# A nanobody against a bacterial tRNA adenosine deaminase

The target, tRNA(adenine(34)) deaminase from a Gammaproteobacteria bacterium: MNNDFYMEKCIKLAKLGMSLGEVPVGAAIIIDNKIISESYSSSIMLNDPTAHAEIIAIRNASKAVNNYRILNSFLYTTLEPCIMCLGAISEARIKKIIYGAKSEDNIELSDKILILKKHFKLDHIPEIIGGIREDECSALLKGFFSKKR

The starting binder, a 125-residue nanobody (VHH): QVQLVESGGGSVQAGGSLRLSCAASGYTSRIVAMGWFRQAPGKEREGVAALIRYVDSTYYADSVKGRFTVSLDNAKNTVYLQMNSLKPEDTALYYCAAKRLLDGIFLDPDSYDYWGQGTQVTVSA

Folding the sequences together gives this model.
């Protein structure tokens, strides 16, 4: 498993999206050490508030495997998934989440998932690995938002 | 508007090689991926190879893996398809295509926004 290799792909995707005016978040889905889908945040270009990098990656991977459940899949993303994306990840039966930058809310992703399990009957819980290339992923976001101010 | 112009098609014997080129012009700054598709007589158009610009990511149909290589020259806005170890079943009209969004499957022709006119590749036994 080469978490650094796949996160590098996501960082390049985030930079590509940023050059087109999107928030710099990139995502990829891997099955059996093969990249099944790659994406970046596209909410602005698509006029679609749900078009997060993770959602597009899940939609593309589901089409590629001809199944709305993407079994034995790893989702790489440059930013900790939001609540919408966590729901989609659970529905898709994603086995593992690997992310770069943490959310700035000071709440661990594992705790957020436990809340969802308890109160929203989340019946699939992915494994979680955070902090892969964290400083680089965080710097992209900070740089992007500082220029918008 | 984006215009795509293919070149490099022709006739070769089985086992031979060809290199296709596709020059993109017009409003190319929004093109994020490019691909090669082919259509043999009586068959549906199928994906051959695709790549995402600026990212080291390529996609290949199983039937061409190890034999074909897609590449891009960003300075010339030109995508190439190097076809080695050609077989008679590779005979087809080859199309270049470009897409503005990463949504959809990269080898699915319905995901692509702009198309070239095609260049014929004929591989004799």

The site on the target combines strand residues Ile35 and Ser37 to Tyr40 with helical residues, among them Lys9, Lys12, Leu13, Leu16, Met45, Leu46, Arg59, Asn60 and Lys63. The binder meets it mainly through CDR2 and CDR3. Numbering is sequential along each chain and follows no antibody scheme.

All structures and outcomes here are computed, and none is measured. Each variant is built on, and compared with, the best design so far, called the working design.

## Variant 1

Following p.Phe106Trp, the binder is predicted to bind far more weakly. Phe106 in CDR3 only grazes target Glu38, and with tryptophan the complex has no reliable pose. The larger ring may not fit at this edge of the interface. The mutation is dropped.

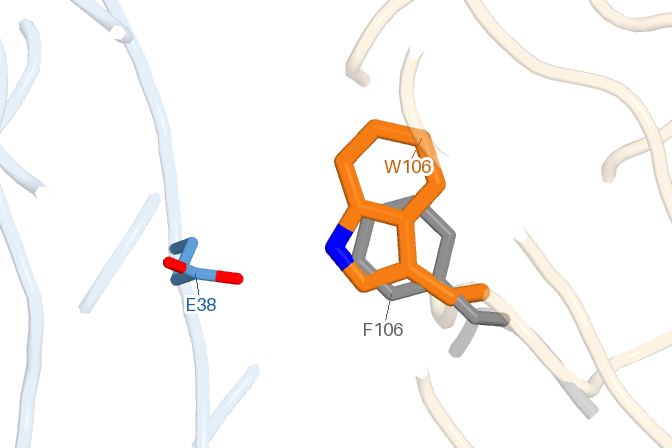
p.Phe106Trp near target Glu38, with the old side chain gray, the new one orange and target residues blue. Dashes in these pictures mark polar contacts in a single prediction; the text goes by what most predictions agree on, which may be fewer bonds.

## Variant 2

For p.Ser57Asn, predicted binding is much lower. Ser57 in CDR2 hydrogen-bonds to target Lys9 and Glu38. Asparagine can also form hydrogen bonds, yet no dependable complex emerges, suggesting that serine's short reach matters as well as its polarity. Ser57 stays.

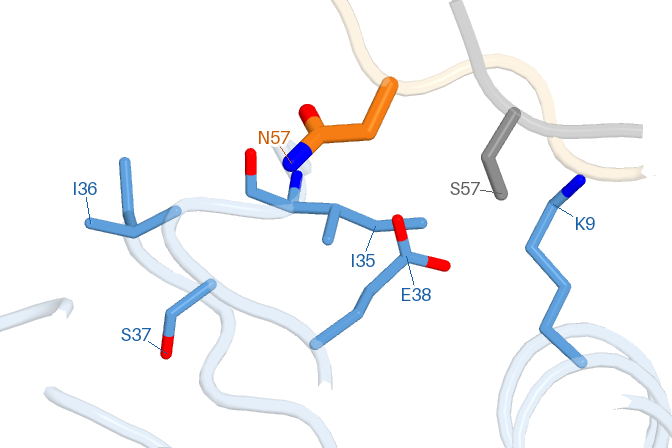
p.Ser57Asn with target Lys9, Ile35 and Glu38.

## Variant 3

With p.Ser57Ala, p.Asp103Gly and p.Ile105Pro, the modelled interface is likely far worse than that of the working design. Alanine lacks the hydroxyl that Ser57 offers target Lys9 and Glu38. In CDR3, glycine replaces an aspartate that brushes target Ile56 and Asn60, while proline constrains the backbone where Ile105 rests on target Lys63. Any of these could account for the uncertain pose, and none is kept.

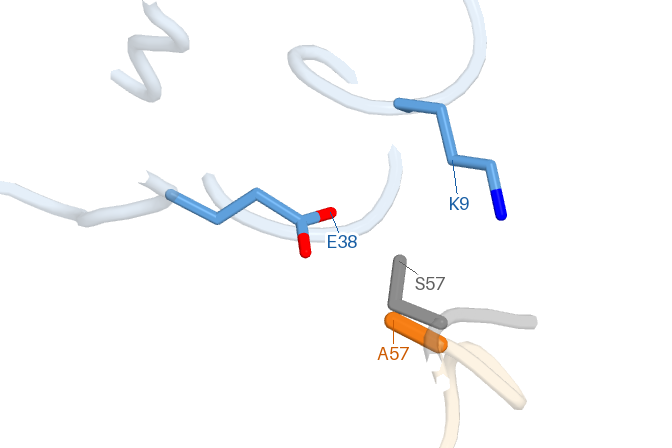
p.Ser57Ala with target Lys9 and Glu38, the variant laid onto the earlier design's pose.

## Variant 4

The predicted change in binding for p.Arg53Phe with p.Ser57Tyr is a large decrease. In CDR2, Arg53 makes only slight contact with target Leu16, while Ser57 bonds to target Lys9 and Glu38. The variant has no trustworthy pose. Tyrosine plausibly holds its hydroxyl too far out to replace serine, though the mutation at 53 may contribute. Both are dropped.

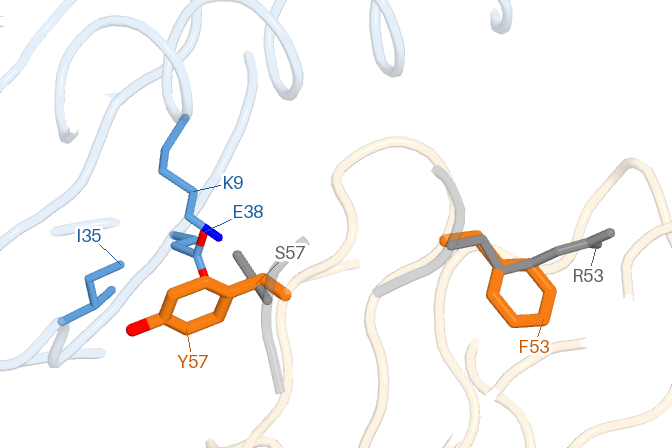
p.Ser57Tyr and p.Arg53Phe with target Lys9, Ile35 and Glu38, laid onto the earlier design's pose.

## Variant 5

Compared with the working design, p.Ile105Leu produces tighter predicted binding. Ile105 in CDR3 packs against target Lys63, whereas leucine reaches target Asn60 and Ala64 as well. Leucine is the same size but branches farther from the backbone, which probably lets it lie more fully along this helix. The mutation enters the working design.

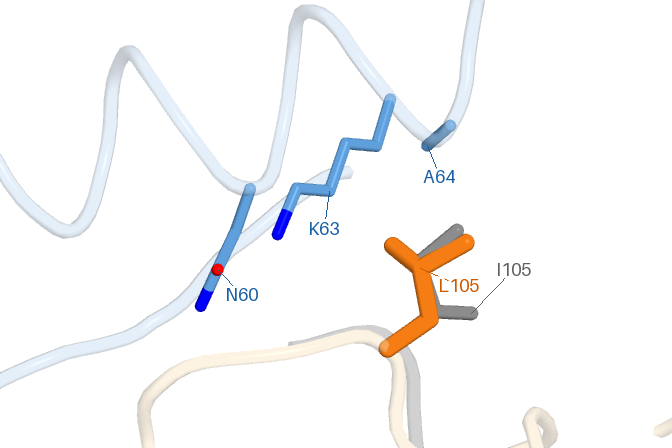
p.Ile105Leu with target Asn60, Lys63 and Ala64.

## Variant 6

Following p.Tyr59Leu, the binder is expected to bind far more weakly. Tyr59 in CDR2 hydrogen-bonds to target Glu38, which a leucine side chain cannot do, and the binder no longer finds a convincing position. Losing the hydroxyl, the ring or both is the likely cause. Tyr59 stays.

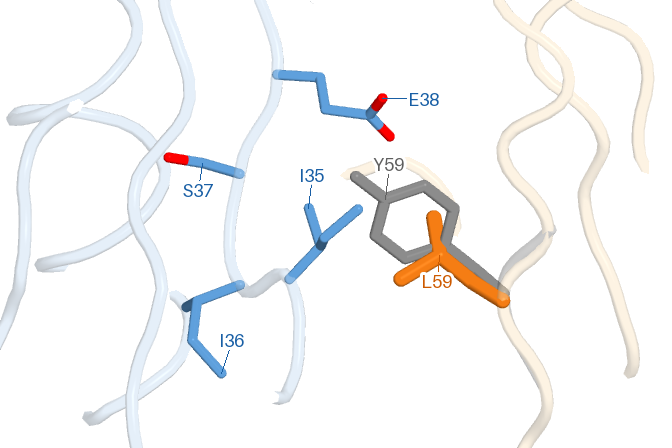
p.Tyr59Leu with target Ile35 to Glu38, laid onto the earlier design's pose.

## Variant 7

For p.Tyr59Lys, computed binding is much lower. Lysine could in principle turn the hydrogen bond with target Glu38 into a salt bridge, but no reliable pose results. Taken with the leucine variant, this suggests that the site favors a hydroxyl held in place by a rigid ring. The mutation is dropped.

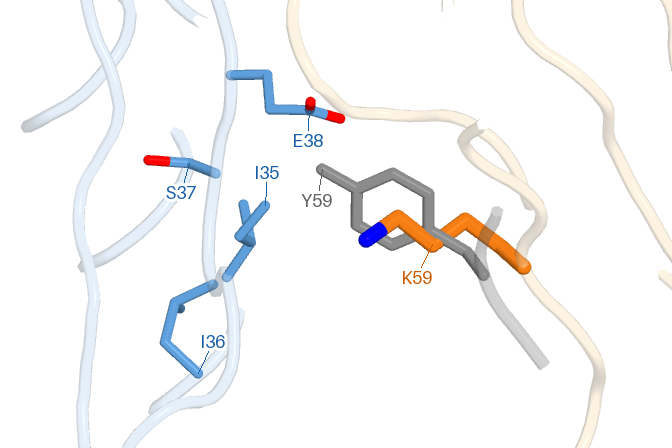
p.Tyr59Lys beside target Ile35, Ile36, Ser37 and Glu38.

## Variant 8

With p.Arg30His, the modelled interface is likely on a par with that of the working design. Arg30 in CDR1 lies against target Leu20, and the shorter histidine only skims it. That contact appears to contribute little. Arg30 is retained.

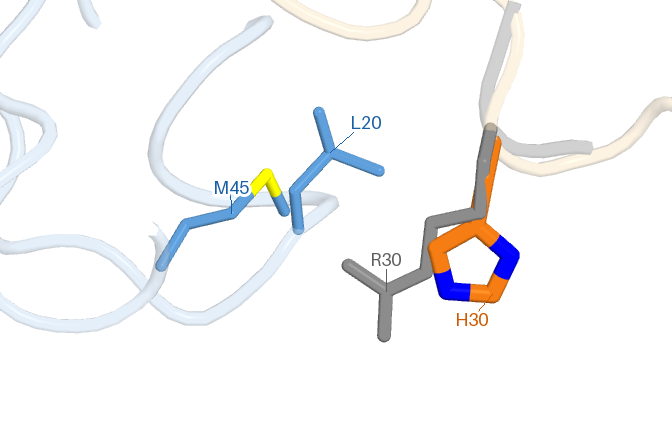
p.Arg30His with target Leu20 and Met45.

## Variant 9

The predicted change in binding for p.Met34Phe with p.Leu101Asn is an increase. Binder position 34 in CDR1 has no steady target contact with either side chain. In CDR3, Leu101 packs against target Met45 and Leu46, while asparagine makes only light contact with target Tyr40 and Leu46.

The contacts do not explain the gain. Phenylalanine might support the loops from within the nanobody, but neither mutation is tested alone. Both join the working design.

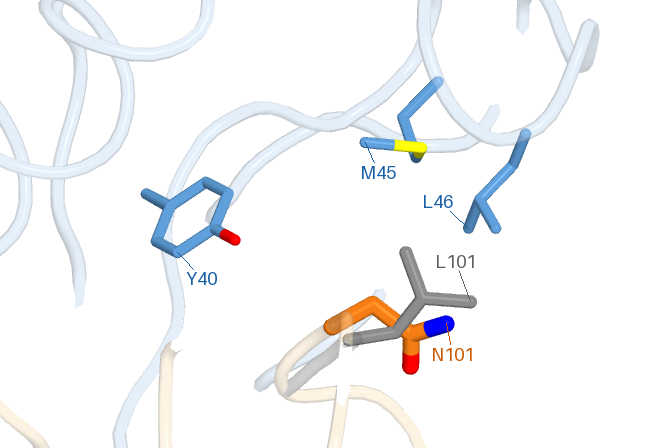
p.Leu101Asn with target Tyr40, Met45 and Leu46.

## Variant 10

Against the working design, p.Tyr59Gln, p.Gly104His and p.Leu105Met together produce far looser predicted binding, with no settled pose. All three replace residues that hold the target: Tyr59 bonds to target Glu38, the Gly104 backbone bonds to target Asn60, and Leu105 covers the adjoining helix surface. Histidine may crowd a spot where glycine lets CDR3 come close, although the earlier variants suggest that losing Tyr59 could suffice. None is kept.

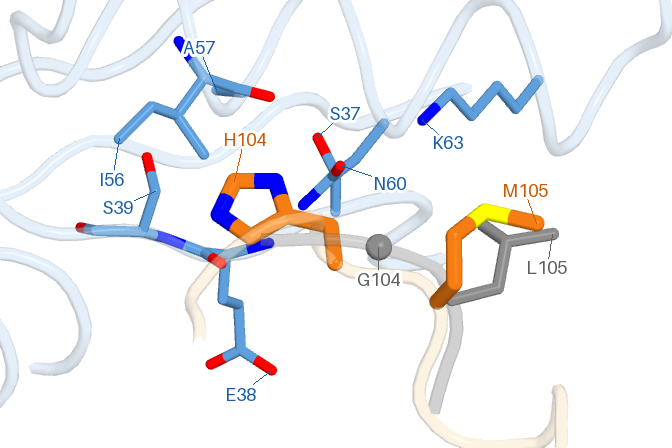
p.Gly104His and p.Leu105Met with target residues including Glu38, Asn60 and Lys63, laid onto the earlier design's pose.

## Variant 11

Following p.Ile31Val, the binder is predicted to bind about as strongly as before. Neither side chain at this CDR1 position has a lasting contact with the target, so trimming one carbon probably leaves the interface undisturbed. Ile31 stays.

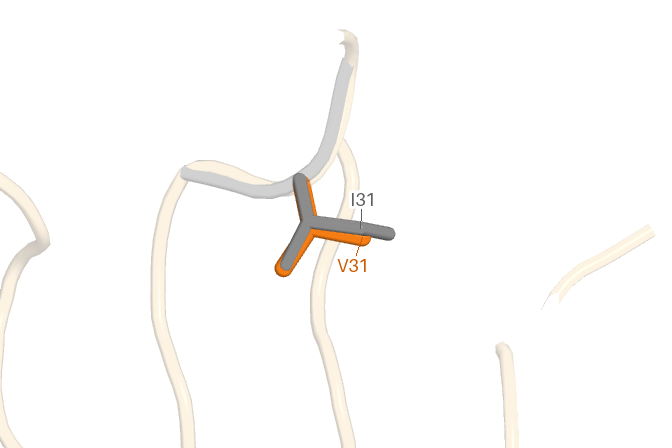
p.Ile31Val, with no target residue close enough to be drawn.

## Variant 12

For p.Arg100Asn, predicted binding is roughly steady. Arginine and asparagine at this CDR3 position both just brush target Tyr40 and Met45, so neither length nor positive charge seems important here. The working design is unchanged.

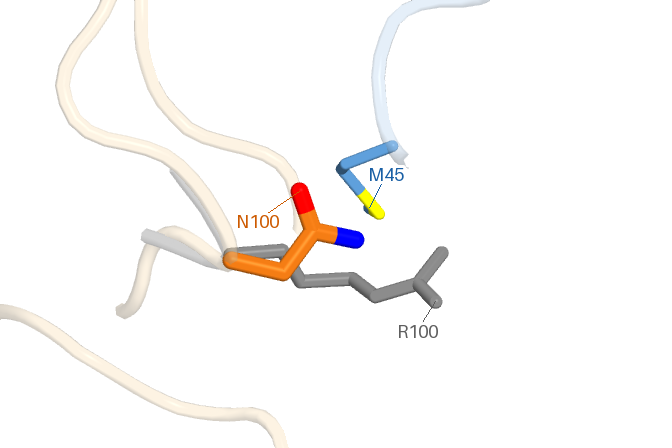
p.Arg100Asn near target Met45.

## Variant 13

With p.Tyr54Gly, p.Arg100Asn and p.Phe106Met, the modelled interface is likely better than that of the working design. In CDR2, Tyr54 rests on target Leu16, whereas glycine only grazes target Lys12. Asn100 keeps a light contact with target Tyr40, and Met106 loses the faint contact that phenylalanine makes with target Glu38.

These thinner contacts do not account for the improvement. Since p.Arg100Asn is neutral alone, the gain probably involves position 54 or 106, perhaps because shedding a bulky ring lets a loop settle. All three mutations are carried forward.

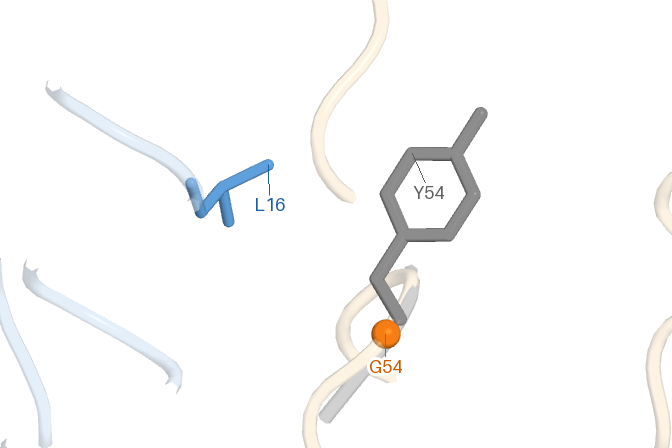
p.Tyr54Gly with target Leu16.

## Variant 14

The predicted change in binding for p.Asn101Thr, p.Asp103Glu and p.Met106Gly, all in CDR3, is a decrease. Thr101 restores packing against target Met45 and Leu46. Asp103 by now forms a salt bridge with target Arg59, which glutamate preserves, and binder position 106 stays clear of the target.

The contacts give no reason for the loss. The longer acid or the flexible glycine might unsettle the loop, but the effects cannot be separated. All three are dropped.

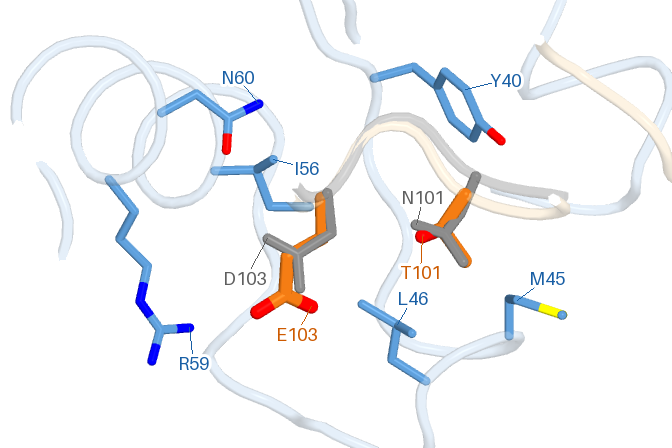
p.Asp103Glu and p.Asn101Thr with target residues including Met45, Leu46 and Arg59.

## Variant 15

Relative to the working design, p.Arg30Leu with p.Leu102Thr produces looser predicted binding. Arg30 now lies against target Met45, and leucine loses that contact. In CDR3, Thr102 keeps leucine's packing on target Ser39 and Tyr40 and its backbone bond to target Asn60, and adds a hydrogen bond to the backbone of target Tyr40.

The new bond may not repay the smaller nonpolar surface, or the cost may lie at binder position 30. Neither mutation is kept.

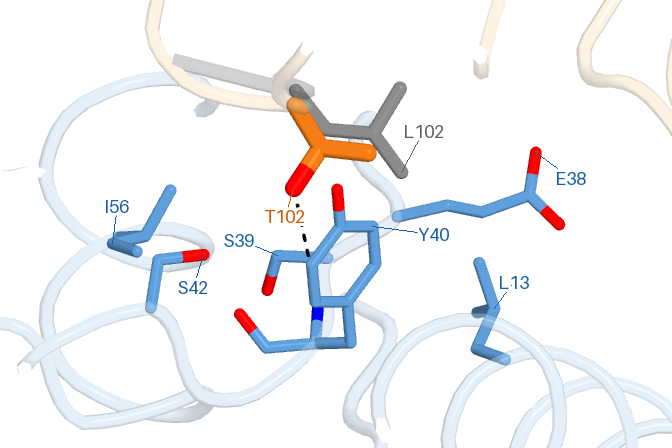
p.Leu102Thr with target residues including Ser39, Tyr40 and Ile56.

## Variant 16

Following p.Leu102Phe, p.Gly104Thr and p.Leu105Gly, the binder is expected to bind far more weakly, and its placement becomes uncertain. All three original residues contact target Asn60. Phenylalanine adds bulk beside target Ser39 and Tyr40, threonine restricts the backbone at 104, and glycine removes the side chain that covers target Lys63 and Ala64. Each could disrupt this stretch of CDR3, and all are dropped.

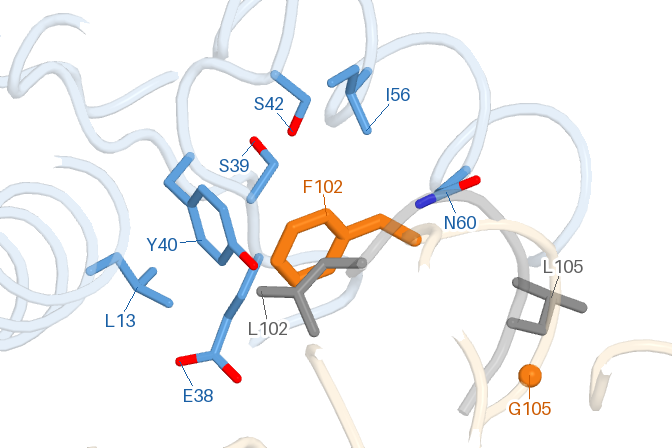
p.Leu102Phe and p.Leu105Gly with target residues including Ser39, Tyr40 and Asn60.

## Variant 17

For p.Asp113Arg, computed binding is about level. Neither residue at this CDR3 position makes steady contact with the target, which probably explains why reversing the charge matters so little. Asp113 stays.

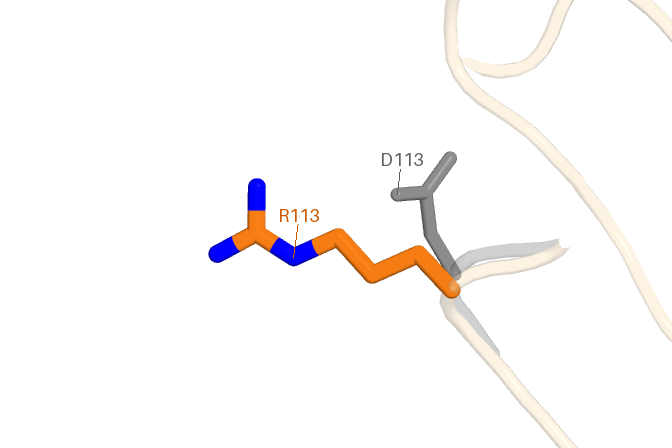
p.Asp113Arg, with no target residue near enough to be drawn.

## The final design

The best design overall is variant 13, which carries p.Met34Phe, p.Tyr54Gly, p.Arg100Asn, p.Leu101Asn, p.Ile105Leu and p.Phe106Met. It is predicted to bind far better than the starting nanobody, and its interface is modelled with confidence.

Its sequence: QVQLVESGGGSVQAGGSLRLSCAASGYTSRIVAFGWFRQAPGKEREGVAALIRGVDSTYYADSVKGRFTVSLDNAKNTVYLQMNSLKPEDTALYYCAAKNNLDGLMLDPDSYDYWGQGTQVTVSA

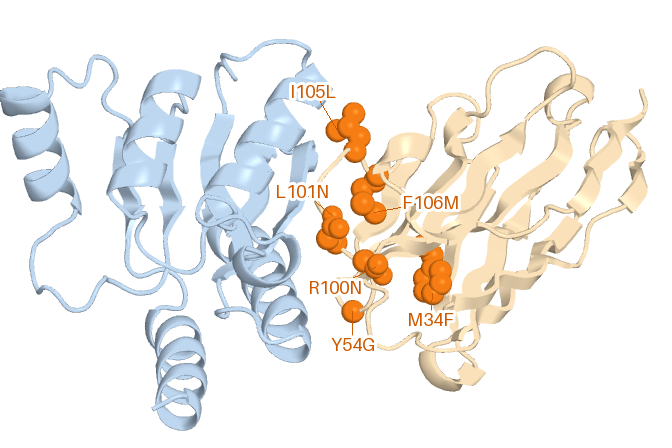
The whole final complex, with the target pale blue, the binder pale orange and the side chains that differ from the start as orange spheres.

## What the target wants from a binder

The predictions favor a precise polar fit in CDR2: a small serine at 57 bonding to target Lys9 and Glu38, and a tyrosine at 59 bonding to target Glu38. Beside them, binder Ile52 packs against target Glu38, Val55 against target Lys12 and Leu13, and Asp56 pairs with target Lys12. Val55 and Asp56 also bond to target Lys9 through their backbones. Positions 52, 55 and 56 are never mutated, so their preferences remain untested.

In CDR3, the predictions favor leucine at 105 along target Asn60, Lys63 and Ala64, the one gain traceable to a single mutation. They also support keeping Leu102 on target Ser39 and Tyr40, Asp103 opposite target Arg59, and Gly104 close to target Asn60, though these three are only changed alongside other residues. In CDR1, Arg30 rests on target Met45 and Val32 on target Leu16 and Tyr40, while binder positions 31, 100 and 113 tolerate the substitutions tried.

The predictions argue against replacing Ser57 or Tyr59, enlarging position 106 to tryptophan, or remodelling several residues from 102 to 105 at once. Extra contacts alone are a poor guide, since predicted binding improves in variants that give up packing at binder positions 54 and 101.